The surface this antibody covers is a patch of strands and loops on a biotin/lipoyl-containing protein from Scopulibacillus. It mixes aliphatic and aromatic side chains with a scattering of polar and charged ones.

The target sequence, which may be a single domain of the protein: MHIREIITKRWGEIEILTSPIFGTIEEVIVKGNSVKEFDPLFIIRNEQGALEKITAGLNGIIELLNVKKGDKVVPGTVLAHFKNVYFGK

The starting antibody Fv, with its heavy and light variable domains: VH: EVQLVESGGGLVQPGGSLRLSCAASGFTFSNYLMTWVRQAPGKGLEWVSVIFLGGKTAYADSVKGRFTISRHNSKNTLFLQMNSLRAEDTAVYYCARGPFGPNLDVWGQGTTVTVSS VL: DIQMTQSPSSLSASVGDRVTITCRASQSVDMFLNWYQQKPGKAPKLLIFAASRLQTGAPSRFSGSGSGTDFTLTISSLQPEDFATYYCQQFDGPPLITFGQGTKLEIK

In silico complex, binder last:
């Protein structure tokens, strides 16, 4: 299974996690709302049918999940609202 | 049939206020990012504001501090409160939805705001 | 902030012509670029998203290409209903959303 880092976008006060690829949400792996860099967040089935594991690029907090299993995504699809949080690193 | 219908446009004096509404139907409103985009007479498209699913908002610099975007998900309605209006705010105002980002796949017909003495 | 510049500002063409419209970003917007068509008195209509993906319901004669800073909308064989104004739009960097100034396509 290929591993791919989620794309974090920041626009003023807004931080969002966006899909890096085209595909369909196979699984929402996120547990709770606290994430560490490299934590698995989603599995996306790409357009070729292969599974890609989408990992966190930063430490932080998931404020809202925007997608569920079966949802279609494209590069830039908002997967979650996020807040970057630094704790002793 | 997915549909957006704007209302609340009109003639207003500089410094005045106006509230635009956008009624949505035919889709699950709460699952979409919503935007306002305006077009001055004879001019191009200008992004005004966005509200995300979780209620976070962003504004173009030209309207920041004067305009407020909001949504009532249970009423399938998007709003734009416009205060301290200026002549340069004269435009047709469109609401539009984004299914997975600011790729605005459905637009309303627009409502006209004219700011004039 | 990111500025989007379209070329040309206007052009005239005949039915059946191949037409190319370009959009240049002042800094990279990756593939986060959309194309819209707008006819007089009507709302814009999404044609292309993610630089090259055709929107459902858009005619197959429209195609998009490019990434980063340089993008192209192509109409392979111009039809009478294609005379309109075309806008590119980025959604990658500040400000959040920027439109190009538009390209007016007129009948020759």
């Amino acid at each position: 299974m290929h591993i791919r880092e989620i794309i974090t976008k920041r626009w003023g006060e807004i931080e969002i996690l966006t899909s890096p690829i085209f595909g369909t949400i196979e699984e929402v792996i996120v547990k709770g709302n606290s994430v560490k860099e490299f934590d698995p967040l989603f599995i996306i089935r790409n357009e070729q049918g292969a599974l890609e594991k989408i990992t966190a690029g930063l430490n932080g907090i998931i404020e809202l999940l925007n997608v569920k299993k079966g949802d279609k995504v494209v590069p830039g699809t908002v997967l979650a609202h996020f807040k970057n949080v630094y704790f002793g690193k | 049939e997915v549909q957006l219908v704007e209302s609340g446009g009109g003639l207003v004096q500089p410094g005045g206020s106006l509230r635009l509404s956008c009624a949505a139907s035919g889709f699950t409103f709460s699952n979409y990012l919503m935007t306002w985009v305006r077009q001055a007479p004879g001019k191009g498209l200008e992004w005004v504001s966005v509200i995300f699913l979780g209620g976070k908002t962003a504004y173009a610099d030209s309207v920041k501090g004067r305009f407020t975007i909001s949504r009532h998900n249970s009423k399938n309605t998007l709003f734009l409160q416009m205060n301290s209006l200026r002549a340069e705010d004269t435009a047709v105002y469109y609401c539009a939805r984004g299914p997975f980002g600011p790729n605005l796949d459905v637009w309303g017909q627009g409502t006209t705001v004219t700011v004039s003495s | 902030d990111i500025q989007m510049t379209q070329s040309p500002s206007s052009l005239s063409a005949s039915v059946g012509d191949r037409v190319t419209i370009t959009c240049r970003a002042s800094q990279s917007v990756d593939m986060f670029l959309n194309w819209y068509q707008q006819k007089p008195g009507k709302a814009p209509k999404l044609l292309i998203f993610a630089a090259s993906r055709l929107q459902t319901g858009a005619p197959s004669r429209f195609s998009g290409s490019g990434s980063g800073t340089d993008f192209t909308l192509t109409i392979s064989s111009l039809q009478p209903e294609d005379f309109a104004t075309y806008y590119c739009q980025q959604f990658d960097g500040p400000p959040l959303i920027t439109f190009g100034q538009g390209t007016k396509l007129e009948i020759k």

Every structure and every shift in binding described here comes from a computational model, and none has been measured. Numbering runs sequentially along each chain and follows no antibody scheme. Antibody residues are labelled heavy or light, and the rest belong to the target. A script chooses the changes, making each mutant from the best design so far, called the parent.

## Mutant 1: Heavy 52, 54 and 100, light 49

Heavy phenylalanine 52 to glutamine, glycine 54 to aspartate and phenylalanine 100 to leucine come with light phenylalanine 49 to serine. By the model, this mutant is less likely to bind than the starting design. Three aromatic rings disappear, but neither antibody can be placed reliably on the target, so contacts cannot explain the result.

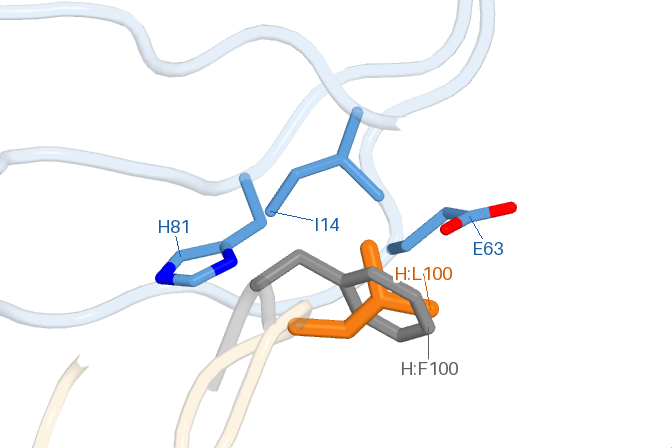
Heavy phenylalanine 100 (gray) to leucine (orange), with the parent laid onto the mutant's pose and target Ile14, Glu63 and His81 in blue. Here and below, any dashes link polar atoms that lie close in one sampled model; the discussion ignores those that don't recur across predictions.

## Mutant 2: Heavy 54 and 100

Changing heavy glycine 54 to tyrosine and heavy phenylalanine 100 to isoleucine makes binding less likely in the model. CDR-H2 gains a ring and CDR-H3 loses one. The docking remains uncertain, and neither change can be singled out.

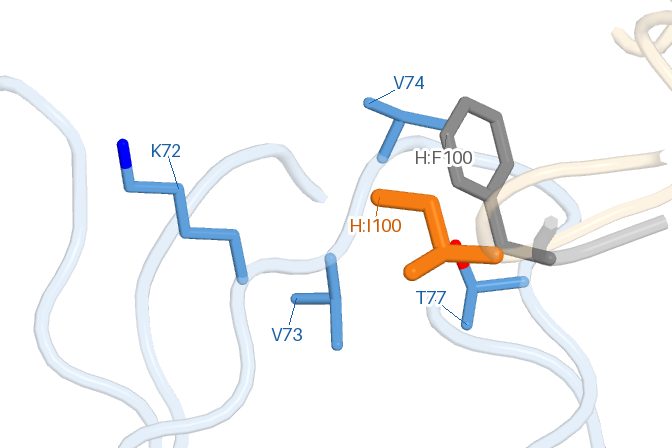
Heavy phenylalanine 100 to isoleucine, with target Lys72, Val73, Val74 and Thr77.

## Mutant 3: Position 53 in both chains

With heavy leucine 53 to phenylalanine and light arginine 53 to methionine, the predicted chance of binding falls. The pair adds bulk to CDR-H2 and strips a positive charge from CDR-L2, but there is no trustworthy complex to show which matters.

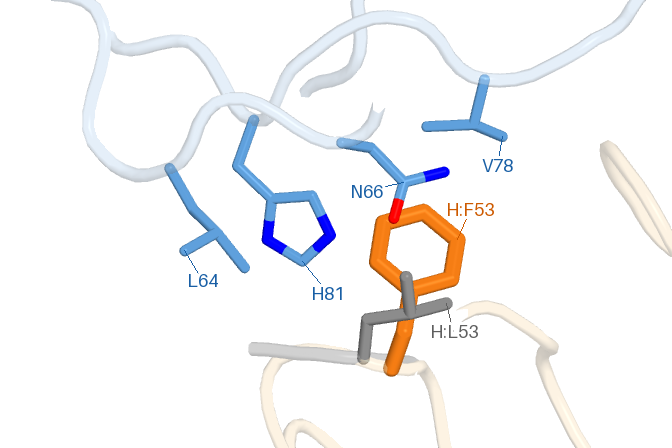
Heavy leucine 53 to phenylalanine, with target Leu64, Asn66, Val78 and His81.

## Mutant 4: Light 92

Light aspartate 92 to isoleucine leaves the antibody less likely to bind, according to the model. A hydrophobic side chain replaces a charge in CDR-L3, with its partners still unresolved. The starting design remains the parent.

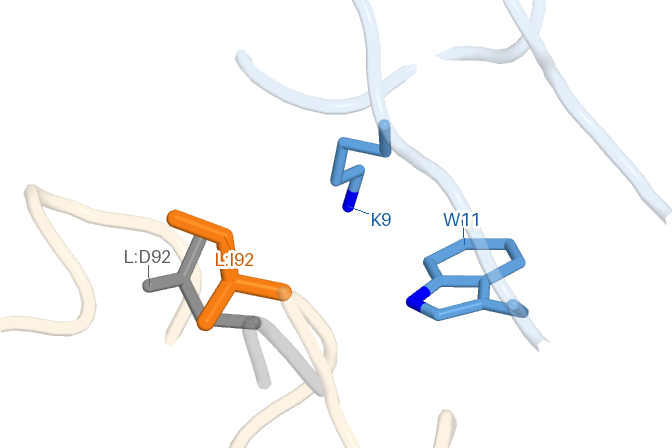
Light aspartate 92 to isoleucine, with target Lys9 and Trp11.

## Mutant 5: Heavy 100

Heavy phenylalanine 100 to glycine is more likely to bind, by the model, and becomes the parent. A well-defined complex appears, in which the backbone of heavy Gly100 hydrogen-bonds to the backbone of Val78. With no side chain and unusual freedom to bend, glycine probably lets CDR-H3 approach closely. Leucine and isoleucine offer neither advantage, though both were tried alongside other changes.

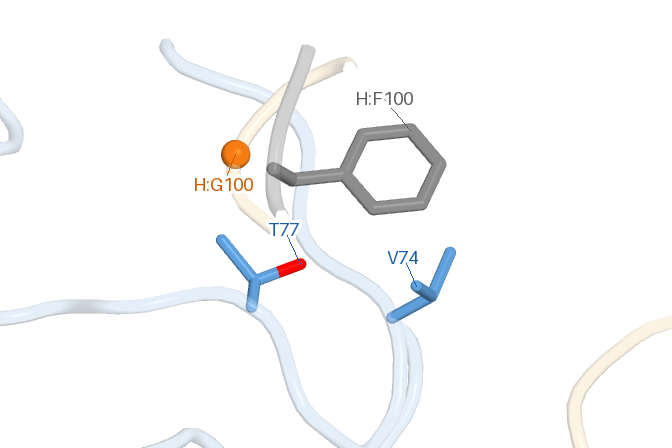
Heavy phenylalanine 100 to glycine, with target Val74 and Thr77.

## Mutant 6: Light 32

In CDR-L1, light phenylalanine 32 to tryptophan lowers the modelled likelihood of binding. The larger ring keeps Lys9 and Pro75 and trades Gly76 for Ile7. Heavy Phe52 gains Trp11, but light Met31 loses Pro75 and light Phe49 loses Val74. In this parent, fitting the indole seems to cost packing along the target's Val74 to Gly76 loop.

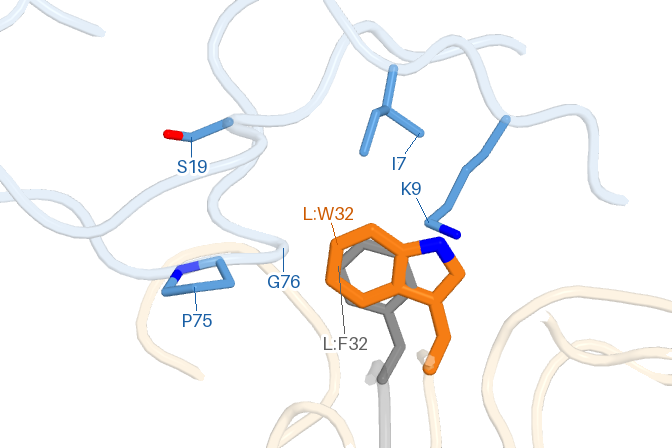
Light phenylalanine 32 to tryptophan, with target Ile7, Lys9, Pro75 and Gly76.

## Mutant 7: Light 32, 50, 92 and 93

The light chain takes phenylalanine 32 to leucine, alanine 50 to threonine, aspartate 92 to leucine and glycine 93 to alanine. The model finds binding about as likely as before, so the parent stays.

Light Thr50 rests against Phe22 and Pro75, and light Leu92 exchanges a salt bridge to Lys9 for packing against Lys9, Trp11 and Ile16. However, light Leu32 retains only Gly76, light Ala93 makes no lasting contact, heavy Phe52 loses Ile16 and heavy Lys56 loses Ile14. Gains and losses appear to cancel.

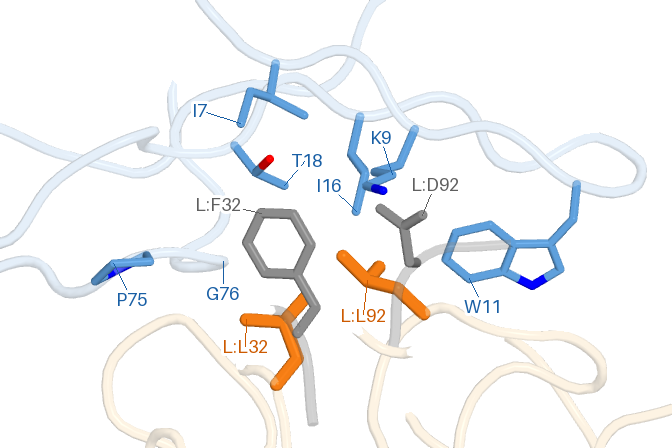
Light phenylalanine 32 and aspartate 92, each changed to leucine, with target Lys9, Trp11, Ile16, Pro75 and Gly76.

## Mutant 8: Light 91 and 92

Light phenylalanine 91 to proline and light aspartate 92 to phenylalanine give a mutant the model considers less likely to bind. In the parent, these residues touch Gly76 and form the Lys9 salt bridge, respectively. The mutant has no dependable placement. Proline may distort CDR-L3, although its effect is not isolated.

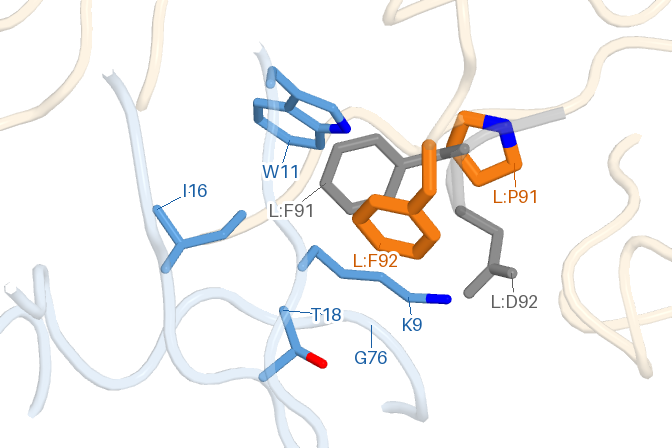
Light phenylalanine 91 to proline and aspartate 92 to phenylalanine, with target Lys9, Trp11 and Gly76.

## Mutant 9: Heavy 52 and 56, light 91 and 93

Heavy phenylalanine 52 to histidine and lysine 56 to serine join light phenylalanine 91 to glutamine and glycine 93 to leucine. Binding becomes far less likely in the model, which no longer settles on a complex.

The parent's heavy Phe52 lies against Ile14, Ile16, Val78 and His81, while heavy Lys56 touches Ile14 and His81 and pairs with Glu63. Light Phe91 meets Gly76, and light Gly93 grazes Trp11. Giving up two hydrophobic rings and a salt bridge together is plausibly too much.

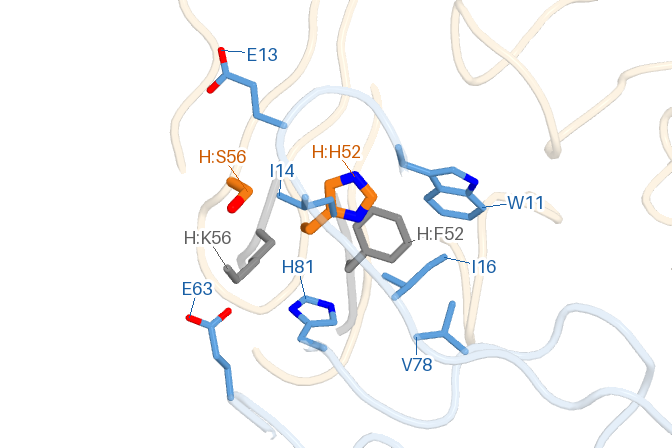
Heavy phenylalanine 52 to histidine and lysine 56 to serine, with target Ile14, Ile16, Glu63, Val78 and His81.

## Mutant 10: Heavy 103 and light 91

Heavy asparagine 103 to tyrosine and light phenylalanine 91 to tyrosine raise the predicted likelihood of binding, and both carry forward. Heavy Tyr103 reaches Val74, where asparagine had no stable partner. Light Tyr91 hydrogen-bonds to the backbone of Pro75, something the old ring against Gly76 had no hydroxyl to do. Heavy Phe52 loses Ile16, but engaging this target loop from both chains apparently outweighs that.

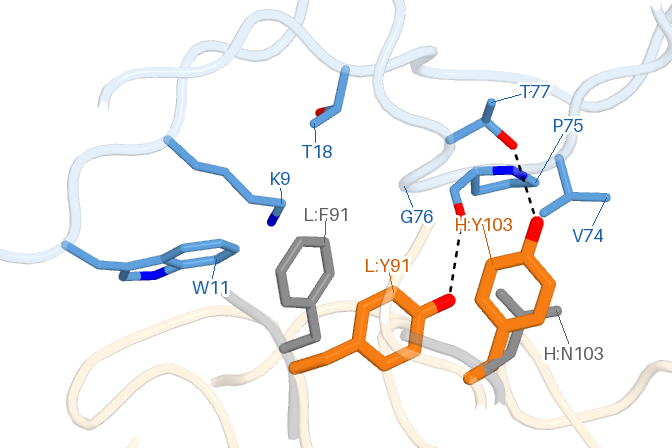
Light phenylalanine 91 and heavy asparagine 103, each changed to tyrosine, with target Val74, Pro75, Gly76 and Thr77.

## Mutant 11: Valine at heavy 52

After heavy phenylalanine 52 to valine, the model rates binding as less likely. The parent's ring spans Trp11, Ile14, Val78 and His81, while the shorter valine reaches only His81. Light Asp92 also loses a backbone hydrogen bond to Trp11. Nothing here seems to make up for the losses.

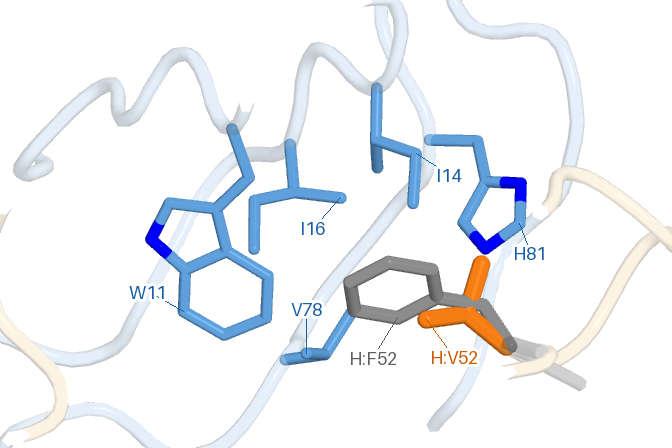
Heavy phenylalanine 52 to valine, with target Trp11, Ile14, Val78 and His81.

## Mutant 12: Serine at heavy 52

Heavy phenylalanine 52 to serine is also less likely to bind, by the model. Serine touches Ile14 and His81 and hydrogen-bonds to the latter, but gives up Trp11 and Val78. The polar bond apparently cannot repay the lost hydrophobic cover.

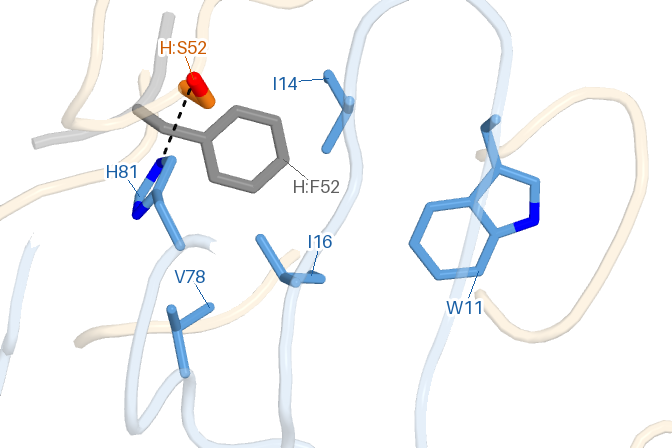
Heavy phenylalanine 52 to serine, with target Trp11, Ile14, Val78 and His81.

## Mutant 13: Heavy 52, light 32, 92 and 96

Heavy phenylalanine 52 to valine is combined with light phenylalanine 32 to tryptophan, aspartate 92 to tyrosine and leucine 96 to isoleucine. The model judges this mutant more likely to bind, making it the parent.

Light Trp32 keeps Ile7, Lys9, Pro75 and Gly76 and adds Thr18. Light Tyr92 gives up the salt bridge but has backbone hydrogen bonds to both Lys9 and Trp11. Light Ile96 stays against Trp11, and heavy Val52 keeps just Ile14 and His81. Elsewhere, light Met31 gains Phe22, light Ala50 gains Val74 and light Tyr91 gains Gly76.

Two of these changes were setbacks alone in earlier parents. The combination may seat the light chain more snugly, but no single change earns the credit.

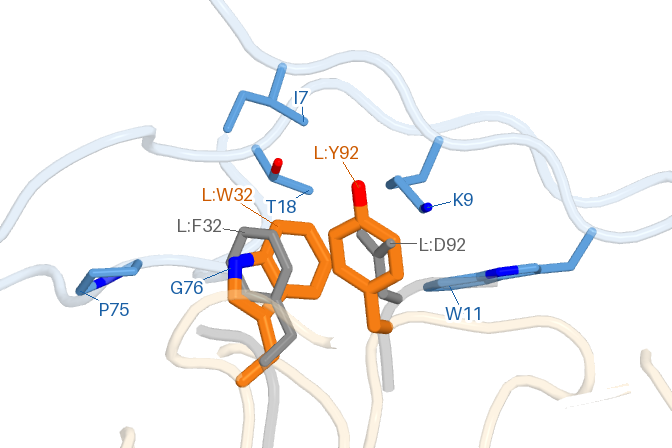
Light phenylalanine 32 to tryptophan and aspartate 92 to tyrosine, with target Ile7, Lys9, Trp11, Thr18 and Pro75.

## Mutant 14: Light 49

The framework change light phenylalanine 49 to leucine makes binding more likely in the model, and it is kept. Both side chains touch Val74, and light Tyr92 loses its backbone hydrogen bond to Trp11, so the contacts do not explain the gain.

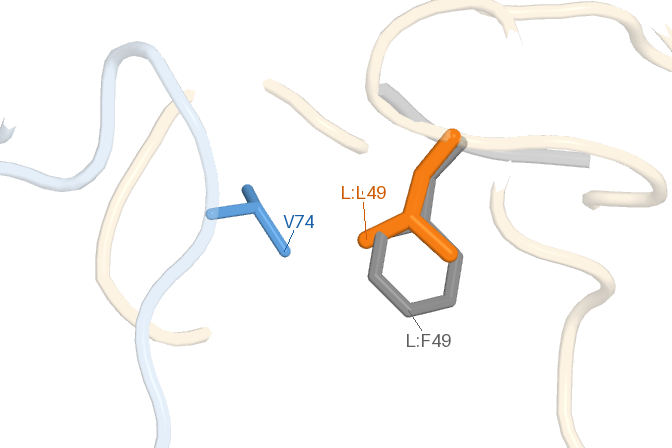
Light phenylalanine 49 to leucine, with target Val74.

## Mutant 15: Tyrosine at light 32

With light tryptophan 32 to tyrosine, binding is predicted to be less likely. Tyrosine holds Pro75 and Gly76 but misses Ile7, Lys9 and Thr18. Heavy Pro102 and light Tyr92 pick up contacts with Trp11, yet in this parent the indole's reach from loop to strands seems to matter more.

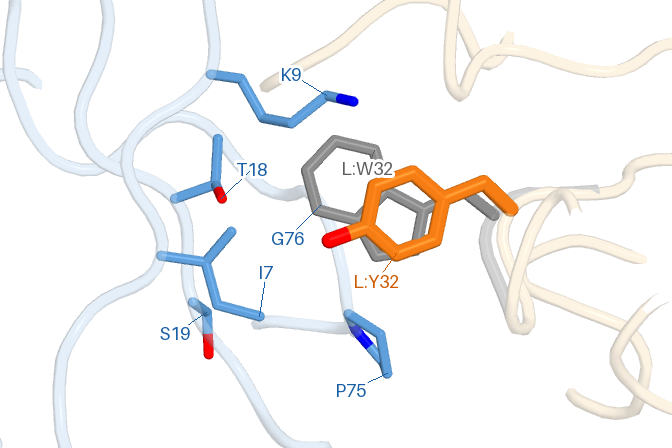
Light tryptophan 32 to tyrosine, with target Ile7, Lys9, Thr18, Pro75 and Gly76.

## Mutant 16: Heavy 53, light 50, 92 and 94

Heavy leucine 53 to histidine accompanies light alanine 50 to tryptophan, tyrosine 92 to glutamine and proline 94 to phenylalanine. The result is far less likely to bind, by the model, and the antibody shifts on the target.

Heavy His53 trades His81 for Asn66, and light Trp50 trades Val74 for Pro75. Light Gln92 adds a hydrogen bond to Lys9, light Phe94 adds Ile16, and heavy Val52 and light Pro95 meet Trp11. But heavy Val52 loses Ile14, and heavy Lys56 loses both its Glu63 salt bridge and its bond to the Glu13 backbone. The new bulk may push CDR-H2 out of position.

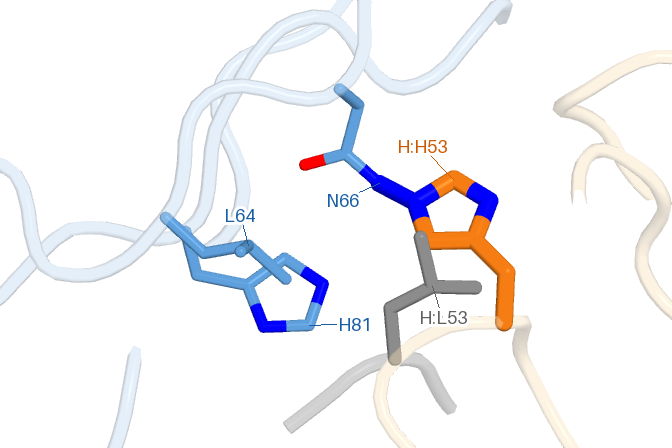
Heavy leucine 53 to histidine, with target Leu64, Asn66 and His81.

## Mutant 17: Heavy 53

Heavy leucine 53 to serine leaves the modelled chance of binding essentially unchanged, and the parent stays. A hydrogen bond to Asn66 replaces packing against Leu64 and His81. Heavy Pro102 and light Tyr92 gain Trp11, while heavy Lys56 loses its bond to Glu13. The exchange looks roughly even.

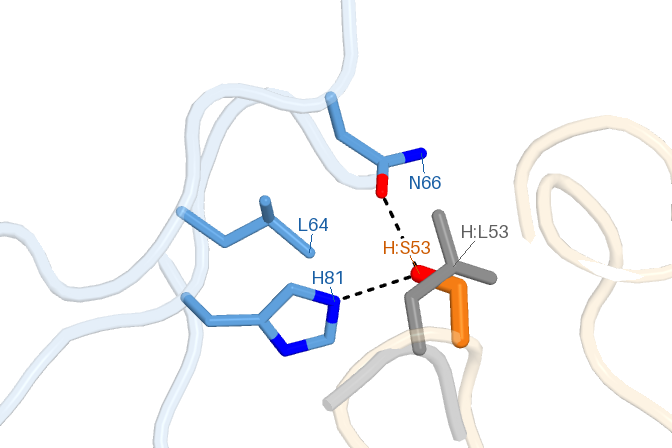
Heavy leucine 53 to serine, with target Leu64, Asn66 and His81.

## Mutant 18: Valine at light 32

Light tryptophan 32 to valine makes the antibody less likely to bind, the model says. Valine reaches only Gly76, heavy Leu53 loses His81 and heavy Lys56 loses its bond to Glu13. As with tyrosine, new Trp11 contacts from heavy Pro102 and light Tyr92 apparently fail to compensate.

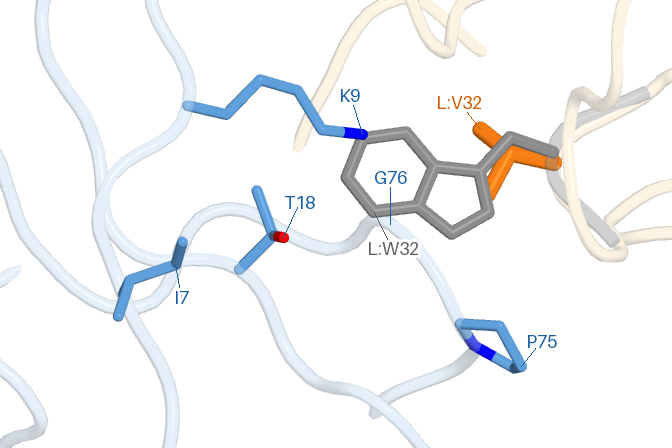
Light tryptophan 32 to valine, with target Ile7, Lys9, Thr18, Pro75 and Gly76.

## What this target wants

The best design is mutant 14, which the model finds far more likely to bind than the start. It carries heavy Val52, Gly100 and Tyr103, and light Trp32, Leu49, Tyr91, Tyr92 and Ile96.

Its sequence: VH: EVQLVESGGGLVQPGGSLRLSCAASGFTFSNYLMTWVRQAPGKGLEWVSVIVLGGKTAYADSVKGRFTISRHNSKNTLFLQMNSLRAEDTAVYYCARGPGGPYLDVWGQGTTVTVSS VL: DIQMTQSPSSLSASVGDRVTITCRASQSVDMWLNWYQQKPGKAPKLLILAASRLQTGAPSRFSGSGSGTDFTLTISSLQPEDFATYYCQQYYGPPIITFGQGTKLEIK

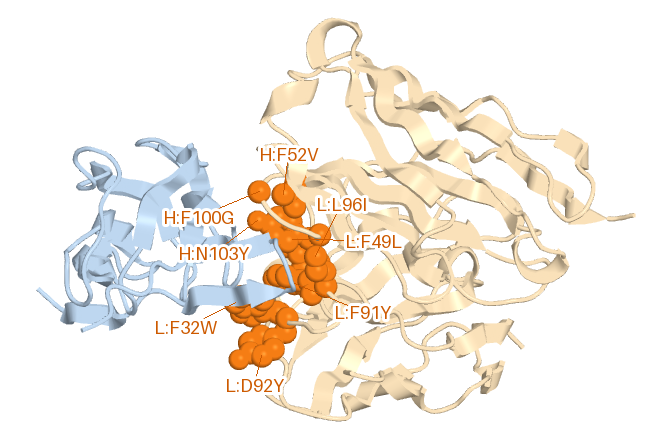
The final complex, with the target pale blue, the antibody pale orange and side chains that differ from the start as orange spheres.

The predictions favor a close fit along the target's Val74 to Val78 stretch, including its backbone. Glycine at heavy 100, bonded to Val78, has the clearest support. Tyrosines at heavy 103 and light 91 are favored as a pair, and in the final complex they hydrogen-bond to Thr77 and the Pro75 backbone. Beside Val74, leucine is preferred to phenylalanine at light 49.

Around that stretch, the favored design uses tryptophan at light 32 to reach Ile7, Lys9 and Thr18, though its benefit depends on the residues around it. Hydrophobic light Pro94 and Ile96 cover Trp11, and light Tyr92 makes a backbone hydrogen bond to Lys9. Positive charges at heavy 56 and light 53 meet Glu63 and Glu47, although neither was changed alone. Heavy 52 suits a hydrophobic residue, with valine favored only in combination, while heavy 53 accepts leucine or serine.

The predictions argue against a bulky residue at heavy 100, shrinking heavy 52 on its own, and shrinking light 32 once tryptophan fits. They also disfavor the combinations that remove the ring at light 91 or break the salt bridge from heavy Lys56 to Glu63, even when new contacts form elsewhere.